User: The target is a CBS domain-containing protein from Saprospira.

Target sequence: MSNLSDFMNRPVSDIMTTKIKALIPTDSLEKVKELFENSNIHHIPVVRYKELVGIISHSDFEKAIHGARLHGEAQAEADNKALLAKYTVADLMTTKVVHIAPDAKIGVAAELLLINYFHALPIVSEEGDLVGIVSSHDVLKAVYKKAYPSEDI

Starting minibinder: SPPRELFRETIRGETTTIILHDGAKLTLRDSEGKYIFAIPFDINDPEDIKIAEELIKLHRRLAERYGVQ

Computed backbone of the complex, before any changes:
């Protein structure tokens, strides 16, 4: 337990993901679809230059295209193509995004993730720049590595 | 509008503040003024108030449990 407390006091930047797949507000929803299909991610941050301006969840994206399936697969596919071409990331993104500093503690990140329904937390510098993202999976993986430091995961 | 301090407390010798920025964002800051986390915030939105209250309770719990921010 004392070793876990020491871990929770380390900066969240120790465990964050820094190779971030991000969108810009003017990106089409076609690009959103591509990113979700080509990776096993659940949230994609939206940036303007380096500044965090929003986030898109996989579930919100799926809800946005859900209505197109009312008339069968062929009609749903045509409706989805039109929707994906017509709307942008700015039309779909959530702009109310809780975020934390890179030197904030892992314990802070963990408790925010327990409250935050998105299961991912952008890491943002004092200047507003997106520098990382941490998921509940990142925290779990880091705890597992702390318990089993010789394991490669 | 200028940043406005909304709340200040000291737990186990560490002071934290909550600052409202331009009516649209709250930050929690440590005793050195360094931000810990930020919440988008509209004071006229009851859901934002509820979220902020939950996050203040979280901060208090973390400060008591871990001793530093």
């Amino acid at each position: 337990m004392s070793n876990l407390s020491d871990f929770m006091n380390r900066p969240v930047s120790d465990i964050m993901t820094t190779k971030i797949k991000a969108l810009i507000p003017t990106d089409s929803l076609e690009k959103v679809k591509e990113l979700f299909e080509n990776s096993n991610i659940h949230h994609i941050p939206v940036v303007r230059y380096k500044e965090l301006v929003g986030i898109i969840s996989h579930s919100d994206f799926e809800k946005a295209i859900h209505g197109a399936r009312l008339h069968g697969e062929a009609q749903a596919e045509a409706d989805n193509k039109a929707l994906l071409a017509k709307y942008t990331v700015a039309d779909l993104m959530t702009t109310k995004v809780v975020h934390i500093a890179p030197d904030a503690k892992i314990g802070v990140a963990a408790e925010l993730l327990l409250i935050n329904y998105f299961h991912a937390l952008p890491i943002v510098s004092e200047e507003g720049d997106l520098v990382g993202i941490v998921s509940s999976h990142d925290v779990l993986k880091a705890v597992y590595k702390k318990a089993y430091p010789s394991e490669d995961i | 509008s200028p940043p406005r301090e909304l709340f200040r407390e000291t737990i186990r010798g560490e002071t934290t503040t909550i600052i409202l920025h331009d009516g649209a964002k709250l930050t929690l800051r440590d005793s050195e003024g360094k931000y810990i986390f930020a919440i988008p915030f509209d004071i006229n939105d009851p859901e934002d108030i509820k979220i902020a209250e939950e996050l203040i309770k979280l901060h208090r719990r973390l400060a008591e449990r871990y001793g530093v921010q």

Advisor: Every structure and outcome here is a computed prediction, not a laboratory measurement.

User: Do A38V and P40H improve the binder's fit to the target?

Advisor: No, predicted binding is far worse, and the starting sequence remains the working design. In it, A38 forms a backbone hydrogen bond with target H99, and P40 rests against target K96, V97 and V98. The variant has no reliable placement, so larger side chains may crowd this strand pairing.

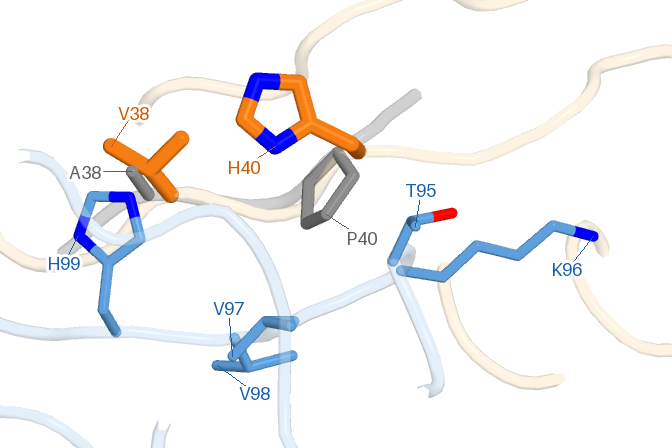
P40H and A38V near target T95 through H99, with old side chains gray, new ones orange and target residues blue. The close-ups each come from a single predicted structure, whose polar contacts are dashed; only those that persist from model to model count as bonds in the text.

User: Do R29L and L58T reduce binding?

Advisor: Yes, they are predicted to reduce it. Position 29 loses its salt bridge to target E126. Helix residue L58 touches target E111, L112 and I115, whereas the smaller, polar threonine keeps only E111. Either loss could matter.

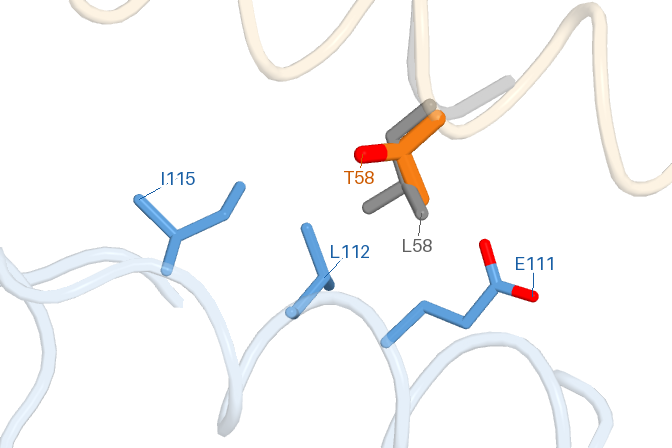
L58T beside target E111, L112 and I115.

User: True or false: a variant with K34A and V68L would outperform the working design.

Advisor: False, the two are predicted to roughly tie, so neither change is kept. Loop residue 34 gives up its salt bridge to target D103, while L68 newly reaches target K105 and G107. These effects may cancel, or both may be minor.

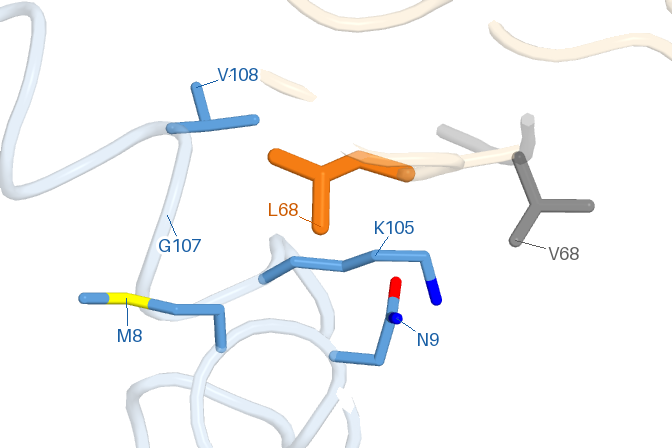
V68L with target M8, N9, K105, G107 and V108.

User: Quick question: do I39F and P46K make it bind better?

Advisor: Yes, predicted binding goes up, and both join the working design. On the pairing strand, I39 only grazes target V98, while F39 lies against target K96 and V98. The broad ring plausibly covers more nonpolar surface. Position 46 makes no lasting contact either way, though an indirect contribution is possible.

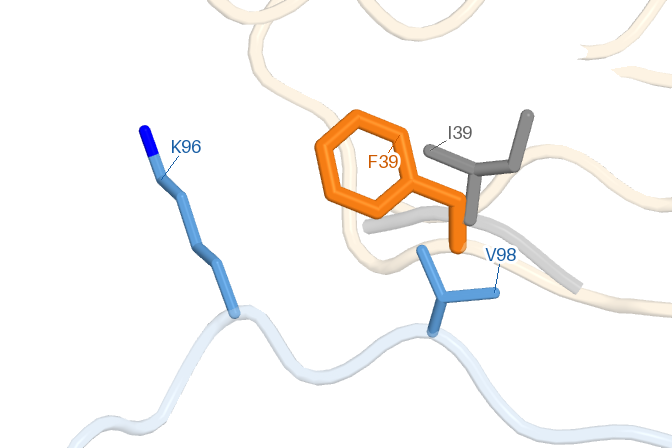
I39F beside target K96 and V98.

User: Do F39I and V68E improve complementarity?

Advisor: No, modelled binding worsens, so F39 stays. Isoleucine keeps target V98 but loses K96, and position 68 loses its faint touch on target K105. Binder Y35 and F37 recover contacts with target H99 and V108 that lapsed in the previous trial, apparently without compensating.

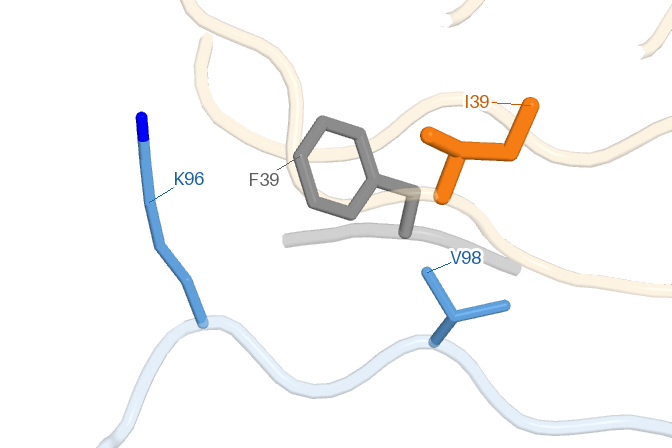
F39I beside target K96 and V98.

User: Do Y35N and I36V weaken binding?

Advisor: Yes, the prediction is far weaker, with no trustworthy arrangement of the complex. In the working design, loop residue Y35 nestles against target I100, A101, V124 and E126 and hydrogen-bonds to the target's backbone, while I36 pairs with target A101. Asparagine probably cannot fill the ring's space, though valine may also contribute.

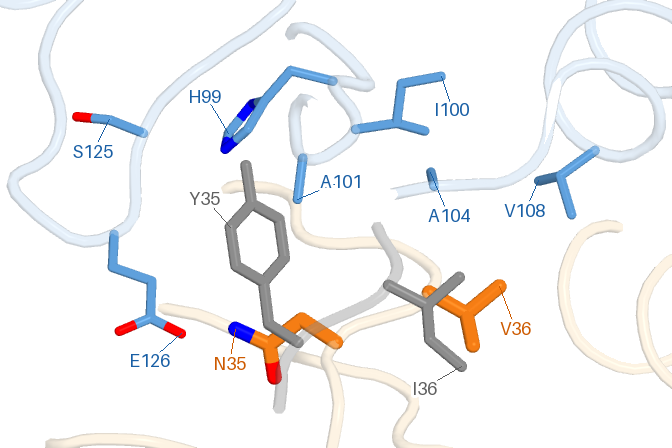
Y35N and I36V with target residues including H99, I100, A101 and E126.

User: True or false: adding E54K and R60K would beat the working design.

Advisor: True, it is predicted to win, and both carry forward. Helix residue 54 goes from brushing target I115 to resting against it, perhaps through lysine's longer hydrocarbon stem. Position 60 stays out of contact. Binder Y35 gains contacts with target H99 and E126, but D45 and D48 lose their salt bridges to target K96, so the cause is uncertain.

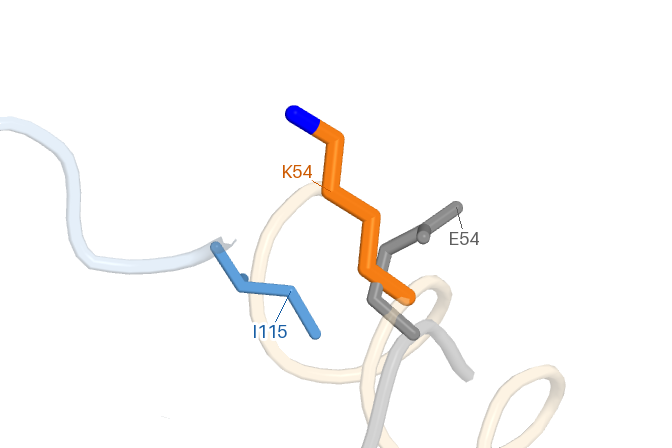
E54K beside target I115.

User: Do H21K and P40S make it bind better?

Advisor: Yes, computed binding rises, and the working design takes both. P40, by now touching target H99, gives way to a serine that forms a backbone hydrogen bond with target V97. Proline lacks an amide hydrogen to donate, so a small residue that has one plausibly extends the strand pairing. Binder F39 also trades target K96 for F118. Position 21 makes no contact before or after.

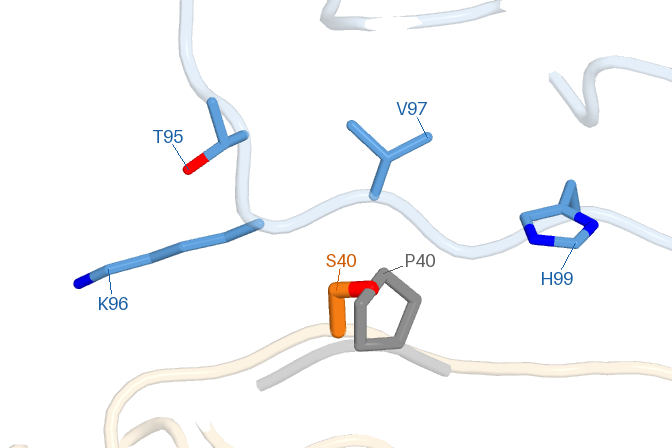
P40S with target T95, K96, V97 and H99.

User: Do I36M and Y66E improve the fit?

Advisor: No, predicted binding is far worse, and both are dropped. M36 preserves the backbone bond to target A101, but replacing helix residue Y66 removes its contacts with target N9, K105 and G107. The lost ring is the more visible explanation, although the changes are not separated.

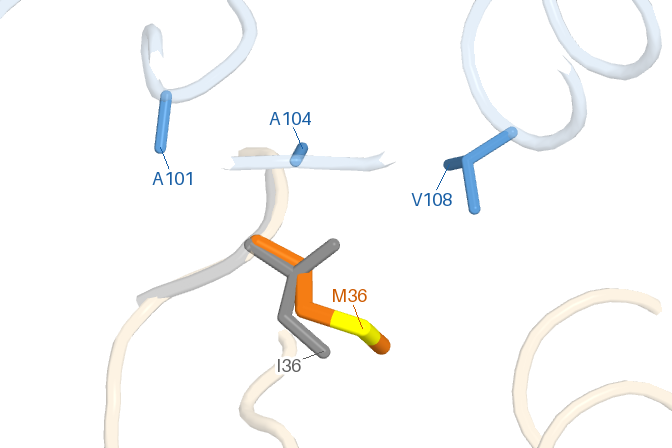
I36M near target A101, A104 and V108.

User: Do P3A and N44D reduce binding?

Advisor: Yes, by a large predicted margin. Position 3 stays out of contact. Loop residue 44, previously unengaged, forms a salt bridge with target K96, but binder D45 loses the bridge it had regained there, and F37 loses target V108. The aspartate may merely displace its neighbor and disturb the loop.

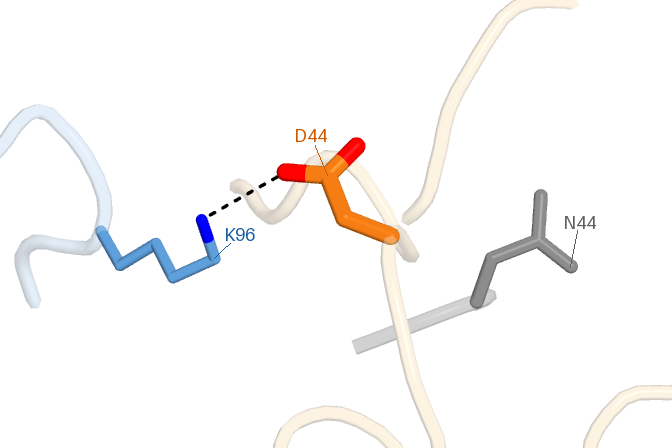
N44D near target K96, with the old binder laid onto the new pose.

User: True or false: Y35H with R65H would outperform the working design.

Advisor: False, it is expected to underperform. H35 hydrogen-bonds to target E126 but gives up tyrosine's contacts with target H99, I100, A101 and V124. On the helix, H65 loses arginine's salt bridge to target E111. Both replacements are shorter and probably lack the reach.

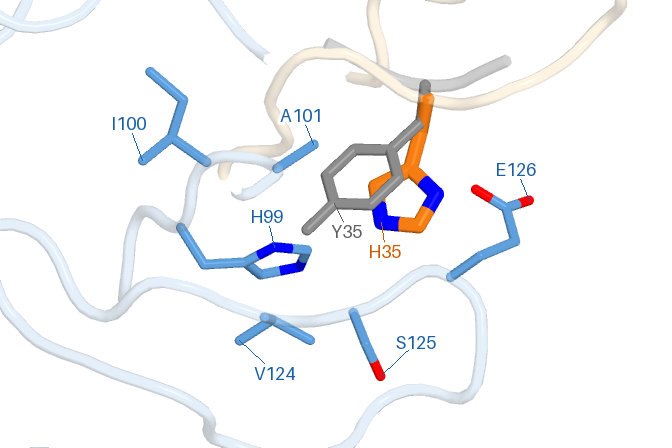
Y35H with target H99, I100, A101, V124, S125 and E126.

User: Do I11S and E32K help it bind?

Advisor: No, it binds far worse in the prediction. Neither position touches the target before or after, though binder R29 loses its salt bridge to target E126. The contacts hardly explain so large a drop; serine at strand position 11 might weaken the binder's own fold.

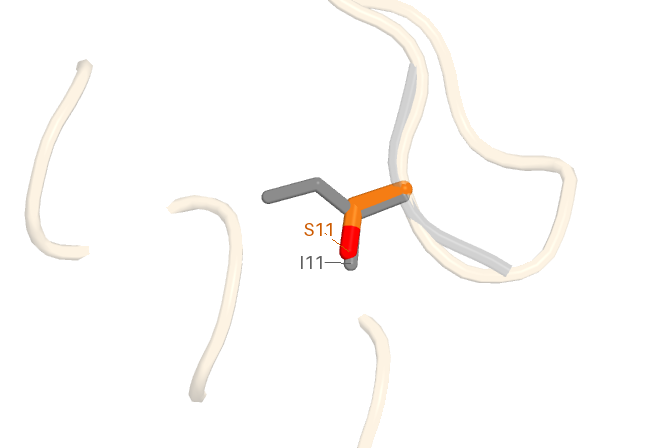
I11S, with no target residue close enough to draw.

User: Do L20Q and K57E improve complementarity?

Advisor: No, predicted binding is about the same, and the working design stands. Strand position 20 and helix position 57 have no lasting target contact in either form, which fits their tolerance.

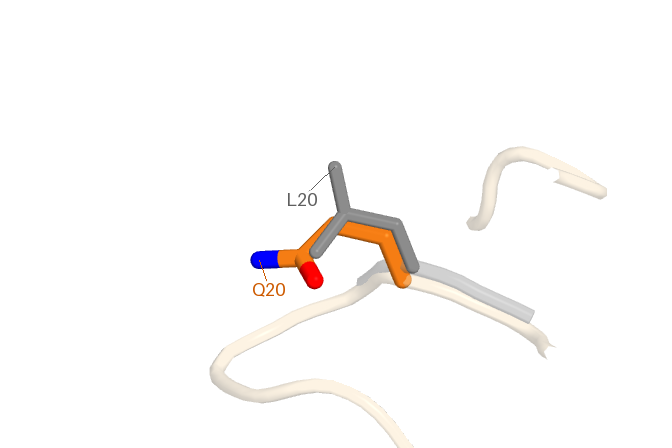
L20Q, with no target residue close enough to draw.

User: Do P3A and V68E reduce binding?

Advisor: No, modelled binding holds, though neither is adopted. Both loop positions are out of contact before and after. This points to N44D and F39I as the likelier causes of the earlier losses involving these changes, although the working design has shifted since F39I.

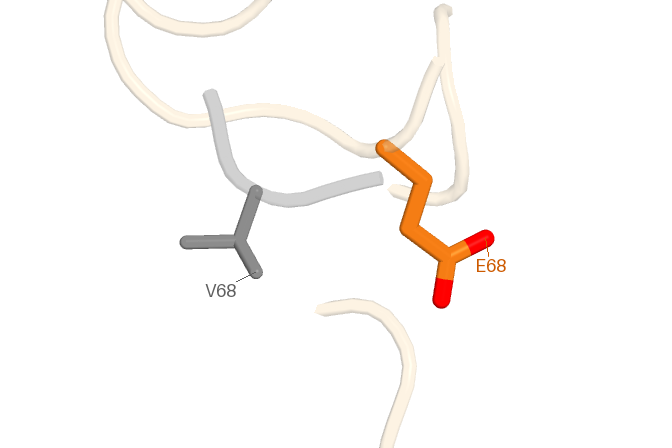
V68E, with the old binder laid onto the new pose and no target residue close enough to draw.

User: True or false: Y35N with F41Y would beat the working design.

Advisor: False, it is predicted to fall far short, with no dependable binding pose. F41 only skims target K96, whereas Y35 is seated among target H99, I100, A101, V124 and E126. Both variants carrying Y35N lose their placement, suggesting that the tyrosine is an anchor.

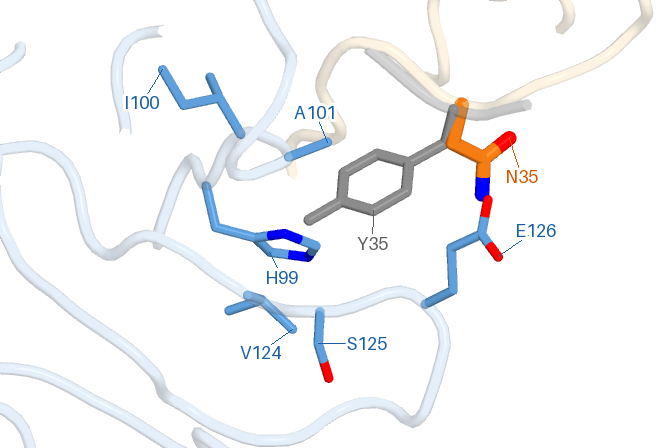
Y35N with target H99, I100, A101, V124, S125 and E126.

User: Do F39L and K54P make it bind better?

Advisor: No, predicted binding is far worse. L39 keeps target V98 and gains V97 but loses F118, and binder S40 loses its backbone bond to V97. P54 does contact target I115, which K54 by now only grazes, but proline may distort the helix. Either change could be responsible.

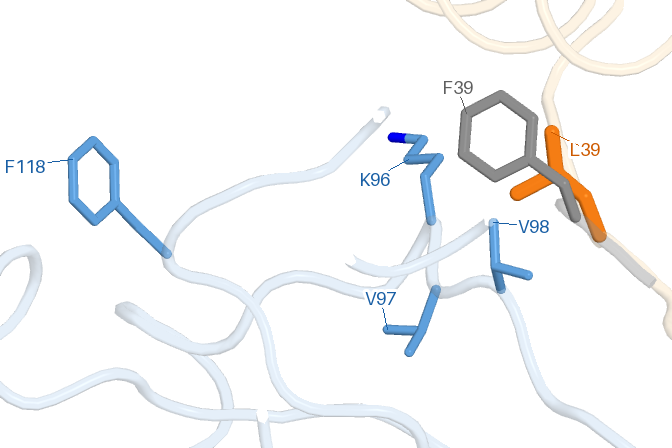
F39L with target K96, V97, V98 and F118.

User: Which design is best overall, and what does this target want?

Advisor: The best carries H21K, I39F, P40S, P46K, E54K and R60K. It is predicted to bind far better than the start, with a confidently modelled interface.

Final sequence: SPPRELFRETIRGETTTIILKDGAKLTLRDSEGKYIFAFSFDINDKEDIKIAEKLIKLHKRLAERYGVQ

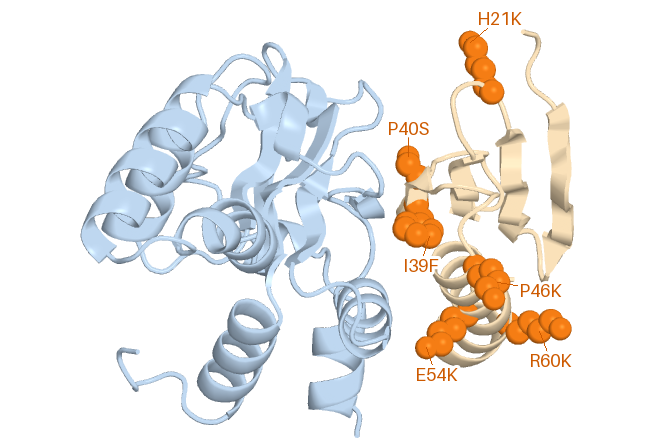
The final complex, with the target pale blue, the binder pale orange and side chains differing from the start as orange spheres.

The predictions favor a binder strand that pairs through I36, A38 and S40 with the backbone of target A101, H99 and V97, with small side chains at 38 and 40. They favor aromatic rings along it: Y35 among target H99, I100, A101, V124 and E126; F37 against target I100, V108 and L112; and F39 against target V98 and F118.

On the helix, the favored design sets nonpolar L58 and L62 against target V108, E111 and L112, I51 against target Y117 and F118, and Y66 against target N9, K105 and G107. Opposite charges complete the interface: binder R29 with target E126, R61 and R65 with target E111, and D45 and D48 with target K96. The bridge from K34 to target D103 appears more expendable.

Since changes come in pairs, individual effects remain inferences. Still, the predictions argue against replacing the rings at 35, 39 or 66, enlarging 38 and 40 together, adding an aspartate at 44, placing proline at 54, or assuming that positions away from the target, such as 11 and 32, are free to change.